Interviewer: The target is a DUF6894 family protein from an unclassified Bosea, possibly just one domain of it: MARFFIDSSDGETPFLDEEGLDLPDPEAARRAALAGLPDMAADRIPNGDRREFVVRVRDHDGRSLYCATMVLTGGWCTDGQDPAEHVFSPRPR

The starting binder is an 84-residue minibinder: SMSEEEKERKVEELIEEMKRILKRIRKRQEEGDPDGAEEEIEKLADVIAEVEALGDLSKEARGALFHFKVMLFIRTLILKEMRQ

Co-folded model of the target and the binder:
Amino acid sequence: MARFFIDSSDGETPFLDEEGLDLPDPEAARRAALAGLPDMAADRIPNGDRREFVVRVRDHDGRSLYCATMVLTGGWCTDGQDPAEHVFSPRPR
Amino acid sequence: SMSEEEKERKVEELIEEMKRILKRIRKRQEEGDPDGAEEEIEKLADVIAEVEALGDLSKEARGALFHFKVMLFIRTLILKEMRQ
Repeated sequence: MARFFIDSSDGETPFLDEEGLDLPDPEAARRAALAGLPDMAADRIPNGDRREFVVRVRDHDGRSLYCATMVLTGGWCTDGQDPAEHVFSPRPR
Repeated sequence: SMSEEEKERKVEELIEEMKRILKRIRKRQEEGDPDGAEEEIEKLADVIAEVEALGDLSKEARGALFHFKVMLFIRTLILKEMRQ
């Protein structure tokens, strides 16, 4: 068991973890940090829907061990424009 | 209705309460008390909901709120592992 600190950012304001978590090893801390990046229901943002969520694992010496970023982008599809077309189109032959 | 000063003060109080709740969750987990940890996790979720209900939060408050939501998920995961 060691203490790890999981910092976070919603893309605007970082928050440093002061309490920390006791976990067996750095891999457990990495898994915990990733589990903390929730499947966010999008807040009501009509234009420029891009959200960047960051989690960072630090050890008790303040050393950064692991960092993960989750980026959500969205936009209304308009006539002739489908940002997801490349994902859902049939594969080329 | 709550003035901006009253809301800002209330948000600061709720953030400090969430910090205290995290300390209690860690203590209950160290003691091997998953039911006690679950009670504190439920309190954390309730305070998060209270902050959200205030609406129109400052950048600082939104960042803090996100952090405690991250902590809620992590503490819930750890609780599930205690009960396996």

Where do they meet?

Designer: The binder's third helix lies across target strand residues I6, S8 and L21, loop residue F15, and a helix carrying A32 and G36. Its first helix faces an acidic target loop around E18 and E19. All structures and binding outcomes here are computed, and none is measured.

Interviewer: Each trial mutates the running best binder, initially the starting design. What do R26→Y and I74→V do?

Designer: Predicted affinity decreases. In the first helix, Y26 gains a hydrogen bond to target D22 but gives up arginine's salt bridge to E19. In the third, the shorter V74 keeps target I6 and A32 but no longer reaches L21 or G36. Either loss could be responsible, and neither mutation is kept.

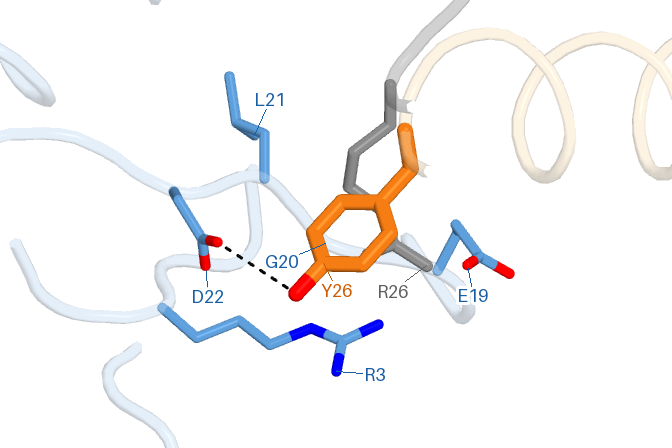
R26→Y near target R3, E19 and D22, with the old side chain gray, the new one orange and target residues blue. Each close-up shows one of several predicted models, with close polar atoms joined by dashes; the discussion ignores those that don't recur across predictions.

Interviewer: What about F68→M with I74→Y?

Designer: Computed binding goes down sharply, and the binder has no reliable placement. F68 had rested against target F15, and I74 among I6, L21, A32 and G36. A bulky, polar-tipped tyrosine may not fit there, but losing the aromatic pairing at 68 could also matter.

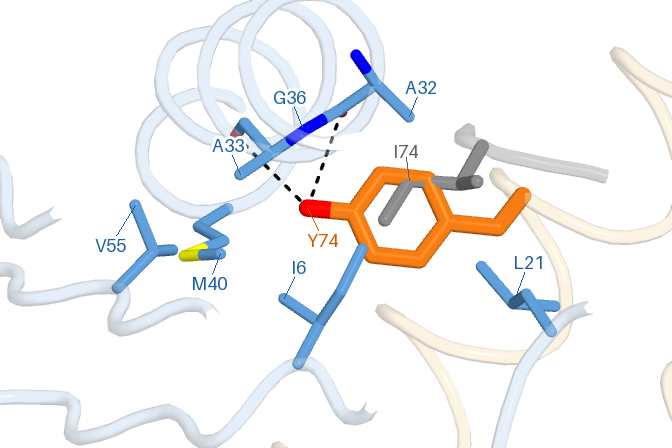
I74→Y among target I6, L21, A32 and G36.

Interviewer: And R26→K alone?

Designer: It is predicted to be very harmful, leaving the complex too uncertain to read contacts from. Lysine keeps the positive charge, so charge alone seems insufficient. Arginine's flat, branched tip can donate hydrogen bonds in several directions, which may suit the space between target R3 and E19.

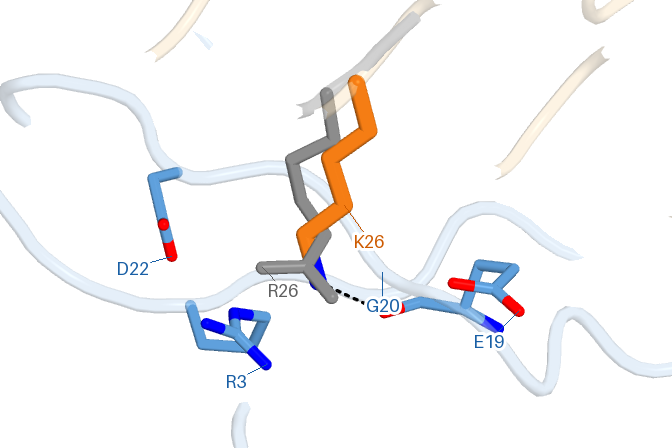
R26→K beside target R3, E19, G20 and D22.

Interviewer: How do F66→I and F73→I fare in the third helix?

Designer: Predicted affinity is about unchanged. I66 exchanges the ring's contacts with target S8, S9 and F53 for M40, while keeping D10. I73 meets target D39, where F73 only grazed A35 and G36. Binder K69 also gains a salt bridge to target D43, so gains may offset losses. The starting design stays.

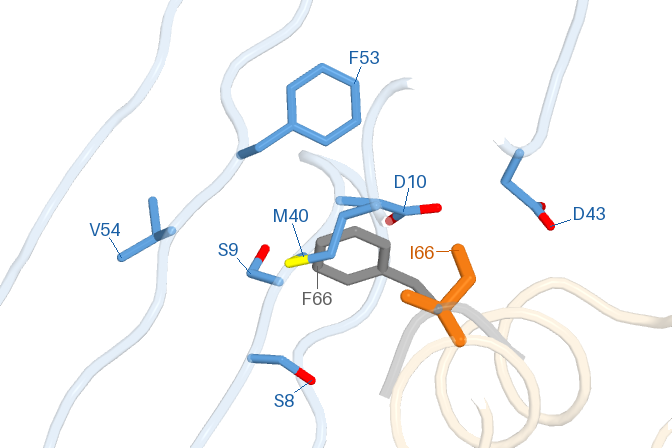
F66→I near target S8, D10, M40 and F53.

Interviewer: What happens with R26→A?

Designer: Computed binding goes down. Alanine still touches target E19 but cannot form the salt bridge or reach R3. Farther away, binder M71 shifts from target I6 to L21, and binder I78 loses L23. The contacts don't explain why alanine costs less than lysine.

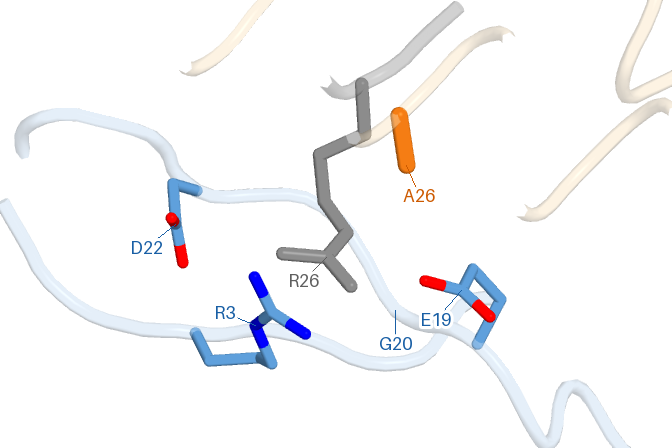
R26→A with target R3, E19, G20 and D22.

Interviewer: Next, K23→I and I74→R?

Designer: Predicted affinity decreases steeply, and no dependable binding arrangement emerges. Binder K23 had lain against target E19, where a positive side chain suits the acidic surroundings. R74 would put a charge into the nonpolar patch at target I6 and A32. That is a plausible cost, though the two mutations can't be separated.

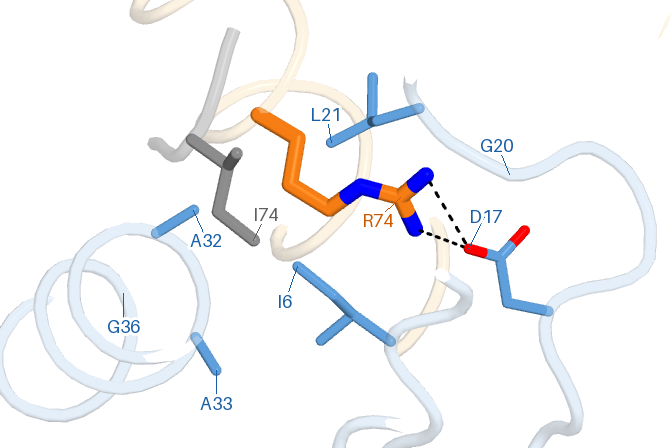
I74→R among target I6, L21, A32 and G36.

Interviewer: What of R62→E and L77→Y, both in the third helix?

Designer: The pair is predicted to be helpful. Reversing the charge at 62 trades a salt bridge with target E12 for one with R44. L77 only brushed target A35, whereas Y77 lies along R31, A32 and A35 and hydrogen-bonds to R31. Small alanines leave room for a ring, which may help, but neither mutation can take sole credit. Both enter the running best.

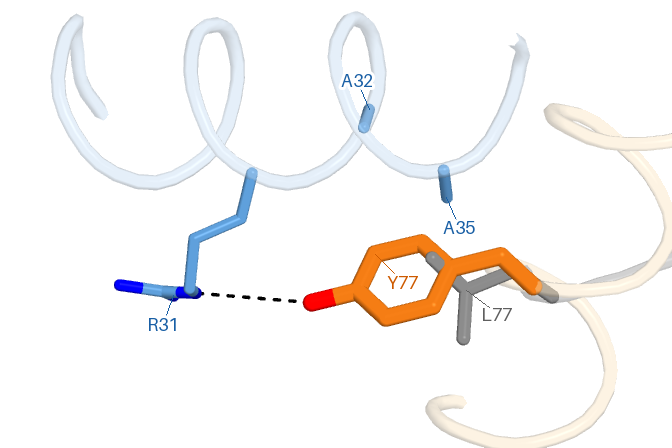
L77→Y against target R31, A32 and A35.

Interviewer: On that background, what does R26→Y do by itself?

Designer: Computed binding goes down. Tyrosine hydrogen-bonds to target R3 and D22, but arginine's salt bridge and backbone hydrogen bond to E19 disappear, as does binder Y77's bond to target R31. Arginine has now outperformed lysine, alanine and tyrosine despite sitting near the positive R3, which suggests its particular fit to this loop matters. R26 stays.

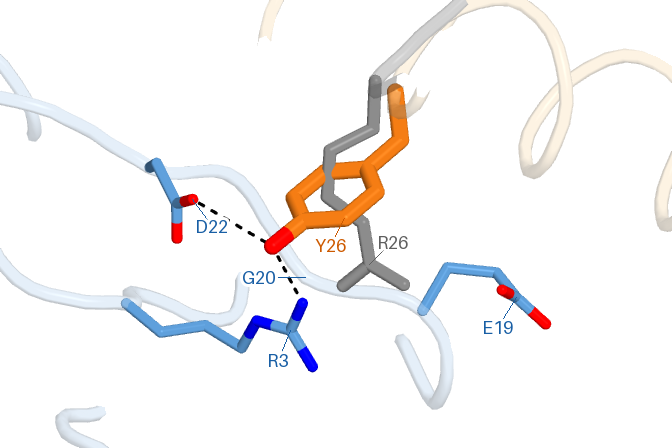
R26→Y near target R3, E19, G20 and D22.

Interviewer: And M71→K, midway along the third helix?

Designer: Predicted affinity decreases greatly. Methionine lies against target I6, while lysine forms salt bridges with D17 and E19 instead. Binder R26 loses its own bridge to E19, and binder K59 and F66 lose their links to target T13 and S8. The new charge pairs apparently cannot repay the lost nonpolar contact and the rearrangement around it.

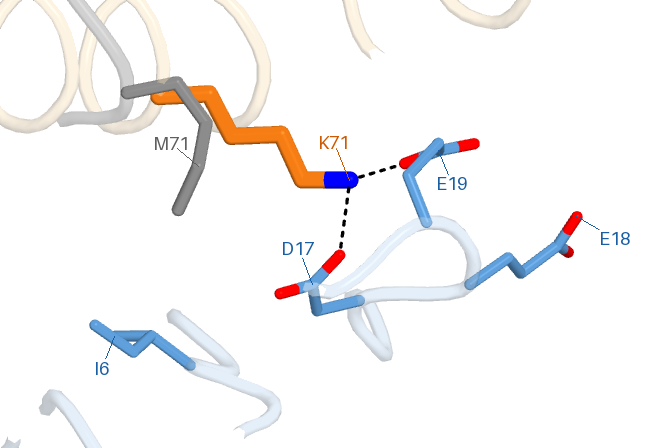
M71→K with target I6, D17, E18 and E19.

Interviewer: How about its neighbor, V70→L?

Designer: This mutation is predicted to be helpful. Valine touched only target G36, and the longer leucine also reaches M40. Glycine has no side chain, so leucine probably fills space left open on the target helix. Binder K19 gains a salt bridge to target E18, while the R26 bridge to target E19 and the Y77 bond to target R31 are lost, so neither looks essential. L70 is carried forward.

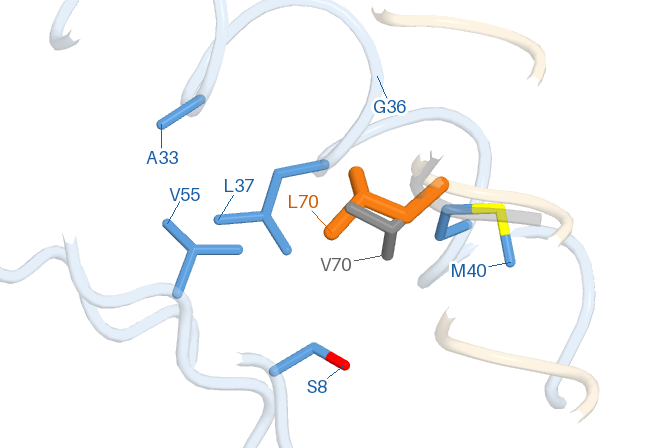
V70→L beside target G36, L37 and M40.

Interviewer: What follows from E62→D with K69→Q?

Designer: Together they are predicted to be harmless, though no improvement. The shorter D62 loses the salt bridge and backbone hydrogen bond to target R44 and only skims D10. Q69 keeps target M40 and replaces the D43 salt bridge with a hydrogen bond to R44. These charge pairs seem replaceable, and the running best is unchanged.

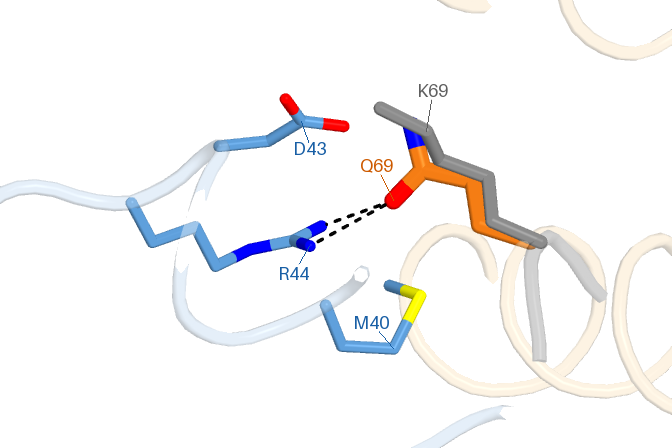
K69→Q near target M40, D43 and R44.

Interviewer: And H67→F with K69→N?

Designer: Computed binding goes down. F67 still touches target F15 and D17, but its ring cannot make histidine's hydrogen bond to S8. N69 keeps target M40 and loses the D43 bridge. Since that bridge also vanished in the previous trial without a net cost, I suspect position 67, although this pair doesn't isolate it.

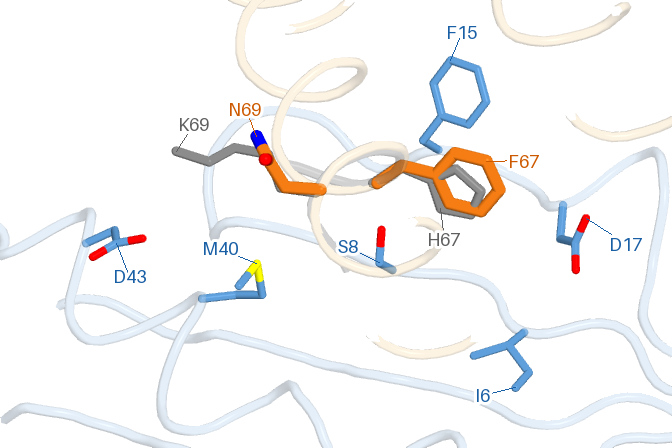
H67→F and K69→N with target S8, F15, D17, M40 and D43.

Interviewer: What does H67→W do alone?

Designer: Predicted affinity decreases drastically, with no trustworthy position for the binder. Tryptophan can donate a hydrogen bond, but it is much larger and holds its nitrogen differently. The space between target S8, F15 and D17 seems to suit a compact polar ring, so H67 remains.

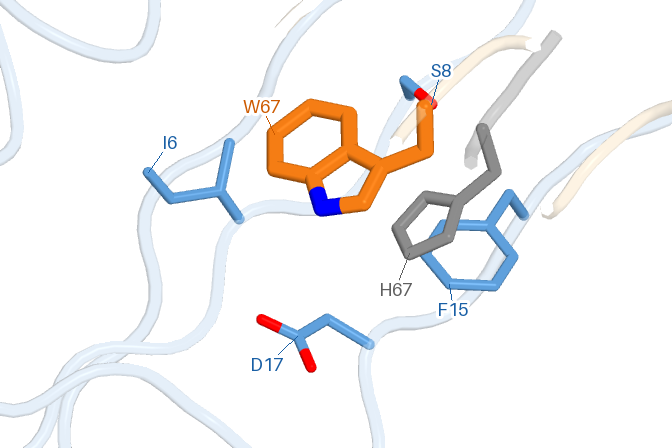
H67→W among target I6, S8, F15 and D17.

Interviewer: How do F73→K and Y77→I turn out?

Designer: Computed binding holds about level. K73 touches target D39 and M40, as phenylalanine does in the running best, probably through its long carbon chain. I77 keeps target A35 but loses A32. Tyrosine therefore looks dispensable, at least in this combination. Neither mutation is adopted.

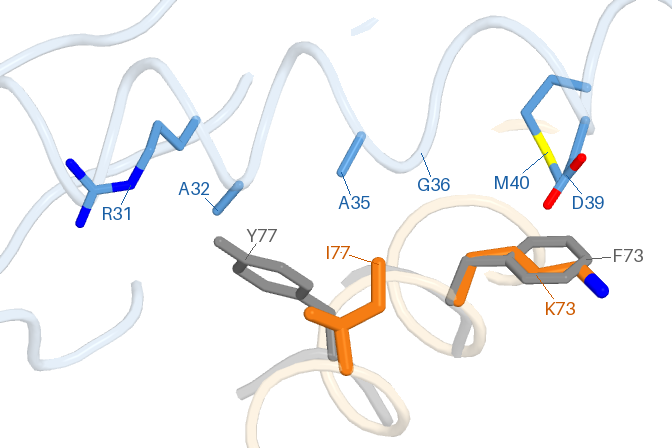
F73→K and Y77→I along target A32, A35, D39 and M40.

Interviewer: What about R75→N, late in the third helix?

Designer: Predicted affinity increases. Arginine had hydrogen-bonded to the backbone of target G20, whereas asparagine only just reaches L21. Binder E30 loses both a salt bridge to target R3 and an unfavorable closeness to D22, and binder I74 loses target I6. These contacts don't readily explain the gain. N75 joins the running best.

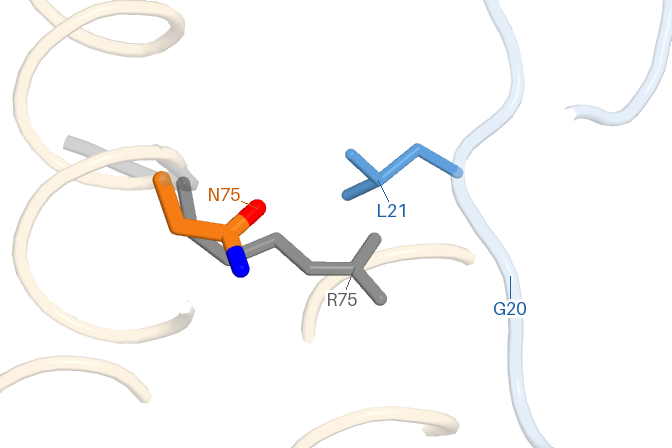
R75→N next to target G20 and L21.

Interviewer: And F73→K on its own?

Designer: It is predicted to be harmless, with no clear gain. Lysine stays against target D39 but loses M40, and no salt bridge appears despite the opposite charges. Position 73 seems not to need a ring, though F73 is retained.

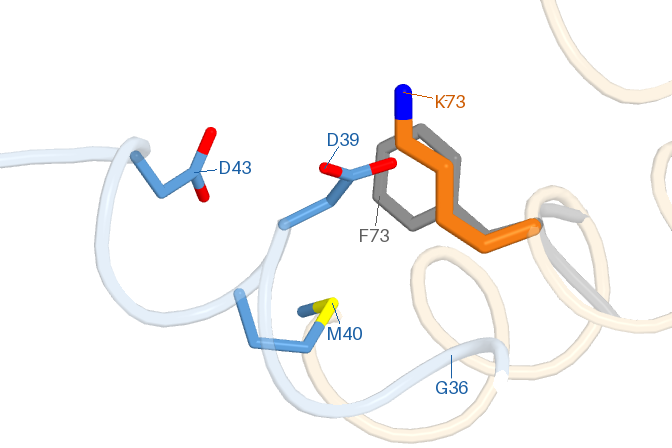
F73→K near target G36, D39, M40 and D43.

Interviewer: What does I78→L do?

Designer: Predicted affinity barely moves. Both side chains meet target L23, and binder M71 picks up target L21. Isoleucine and leucine are equally sized and nonpolar, and this spot appears indifferent to where they branch. I78 stays.

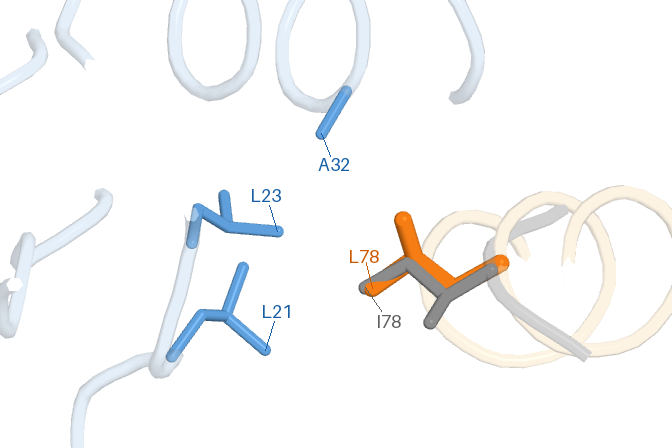
I78→L with target L21, L23 and A32.

Interviewer: Which design is best overall?

Designer: The one carrying R62→E, V70→L, R75→N and L77→Y. Its predicted affinity is far higher than the starting design's, and its interface is modelled with confidence. Its sequence is: SMSEEEKERKVEELIEEMKRILKRIRKRQEEGDPDGAEEEIEKLADVIAEVEALGDLSKEAEGALFHFKLMLFINTYILKEMRQ

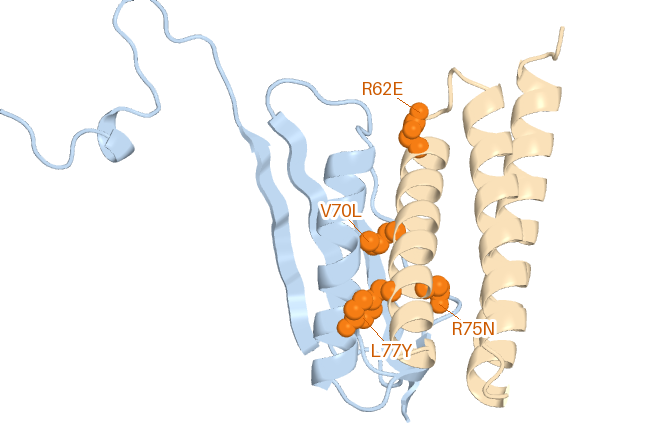
The whole final complex, with the target pale blue, the binder pale orange and side chains that differ from the start as orange spheres.

Interviewer: What does this target want from a binder?

Designer: The predictions favor a largely nonpolar face on the third helix. Leucine at 70 covers target G36 and M40, methionine at 71 meets I6, and isoleucine or leucine at 78 meets L23. Binder F68 against target F15 and I74 against A32 look worth keeping, although they change only in paired mutations.

Two polar positions appear particular about shape: histidine at 67, bonding to target S8, and arginine at 26, reaching the backbone of target E19 and G20. At 75, asparagine is favored over arginine for unclear reasons. E62 and Y77 help as a pair, yet those positions, like 66, 69 and 73, tolerate alternatives in the combinations tried.

The predictions argue against lysine at 71, tryptophan at 67, replacing R26 and, less certainly, bulky or charged side chains at 74. They also caution against chasing salt bridges to this acidic target at the expense of a close nonpolar fit.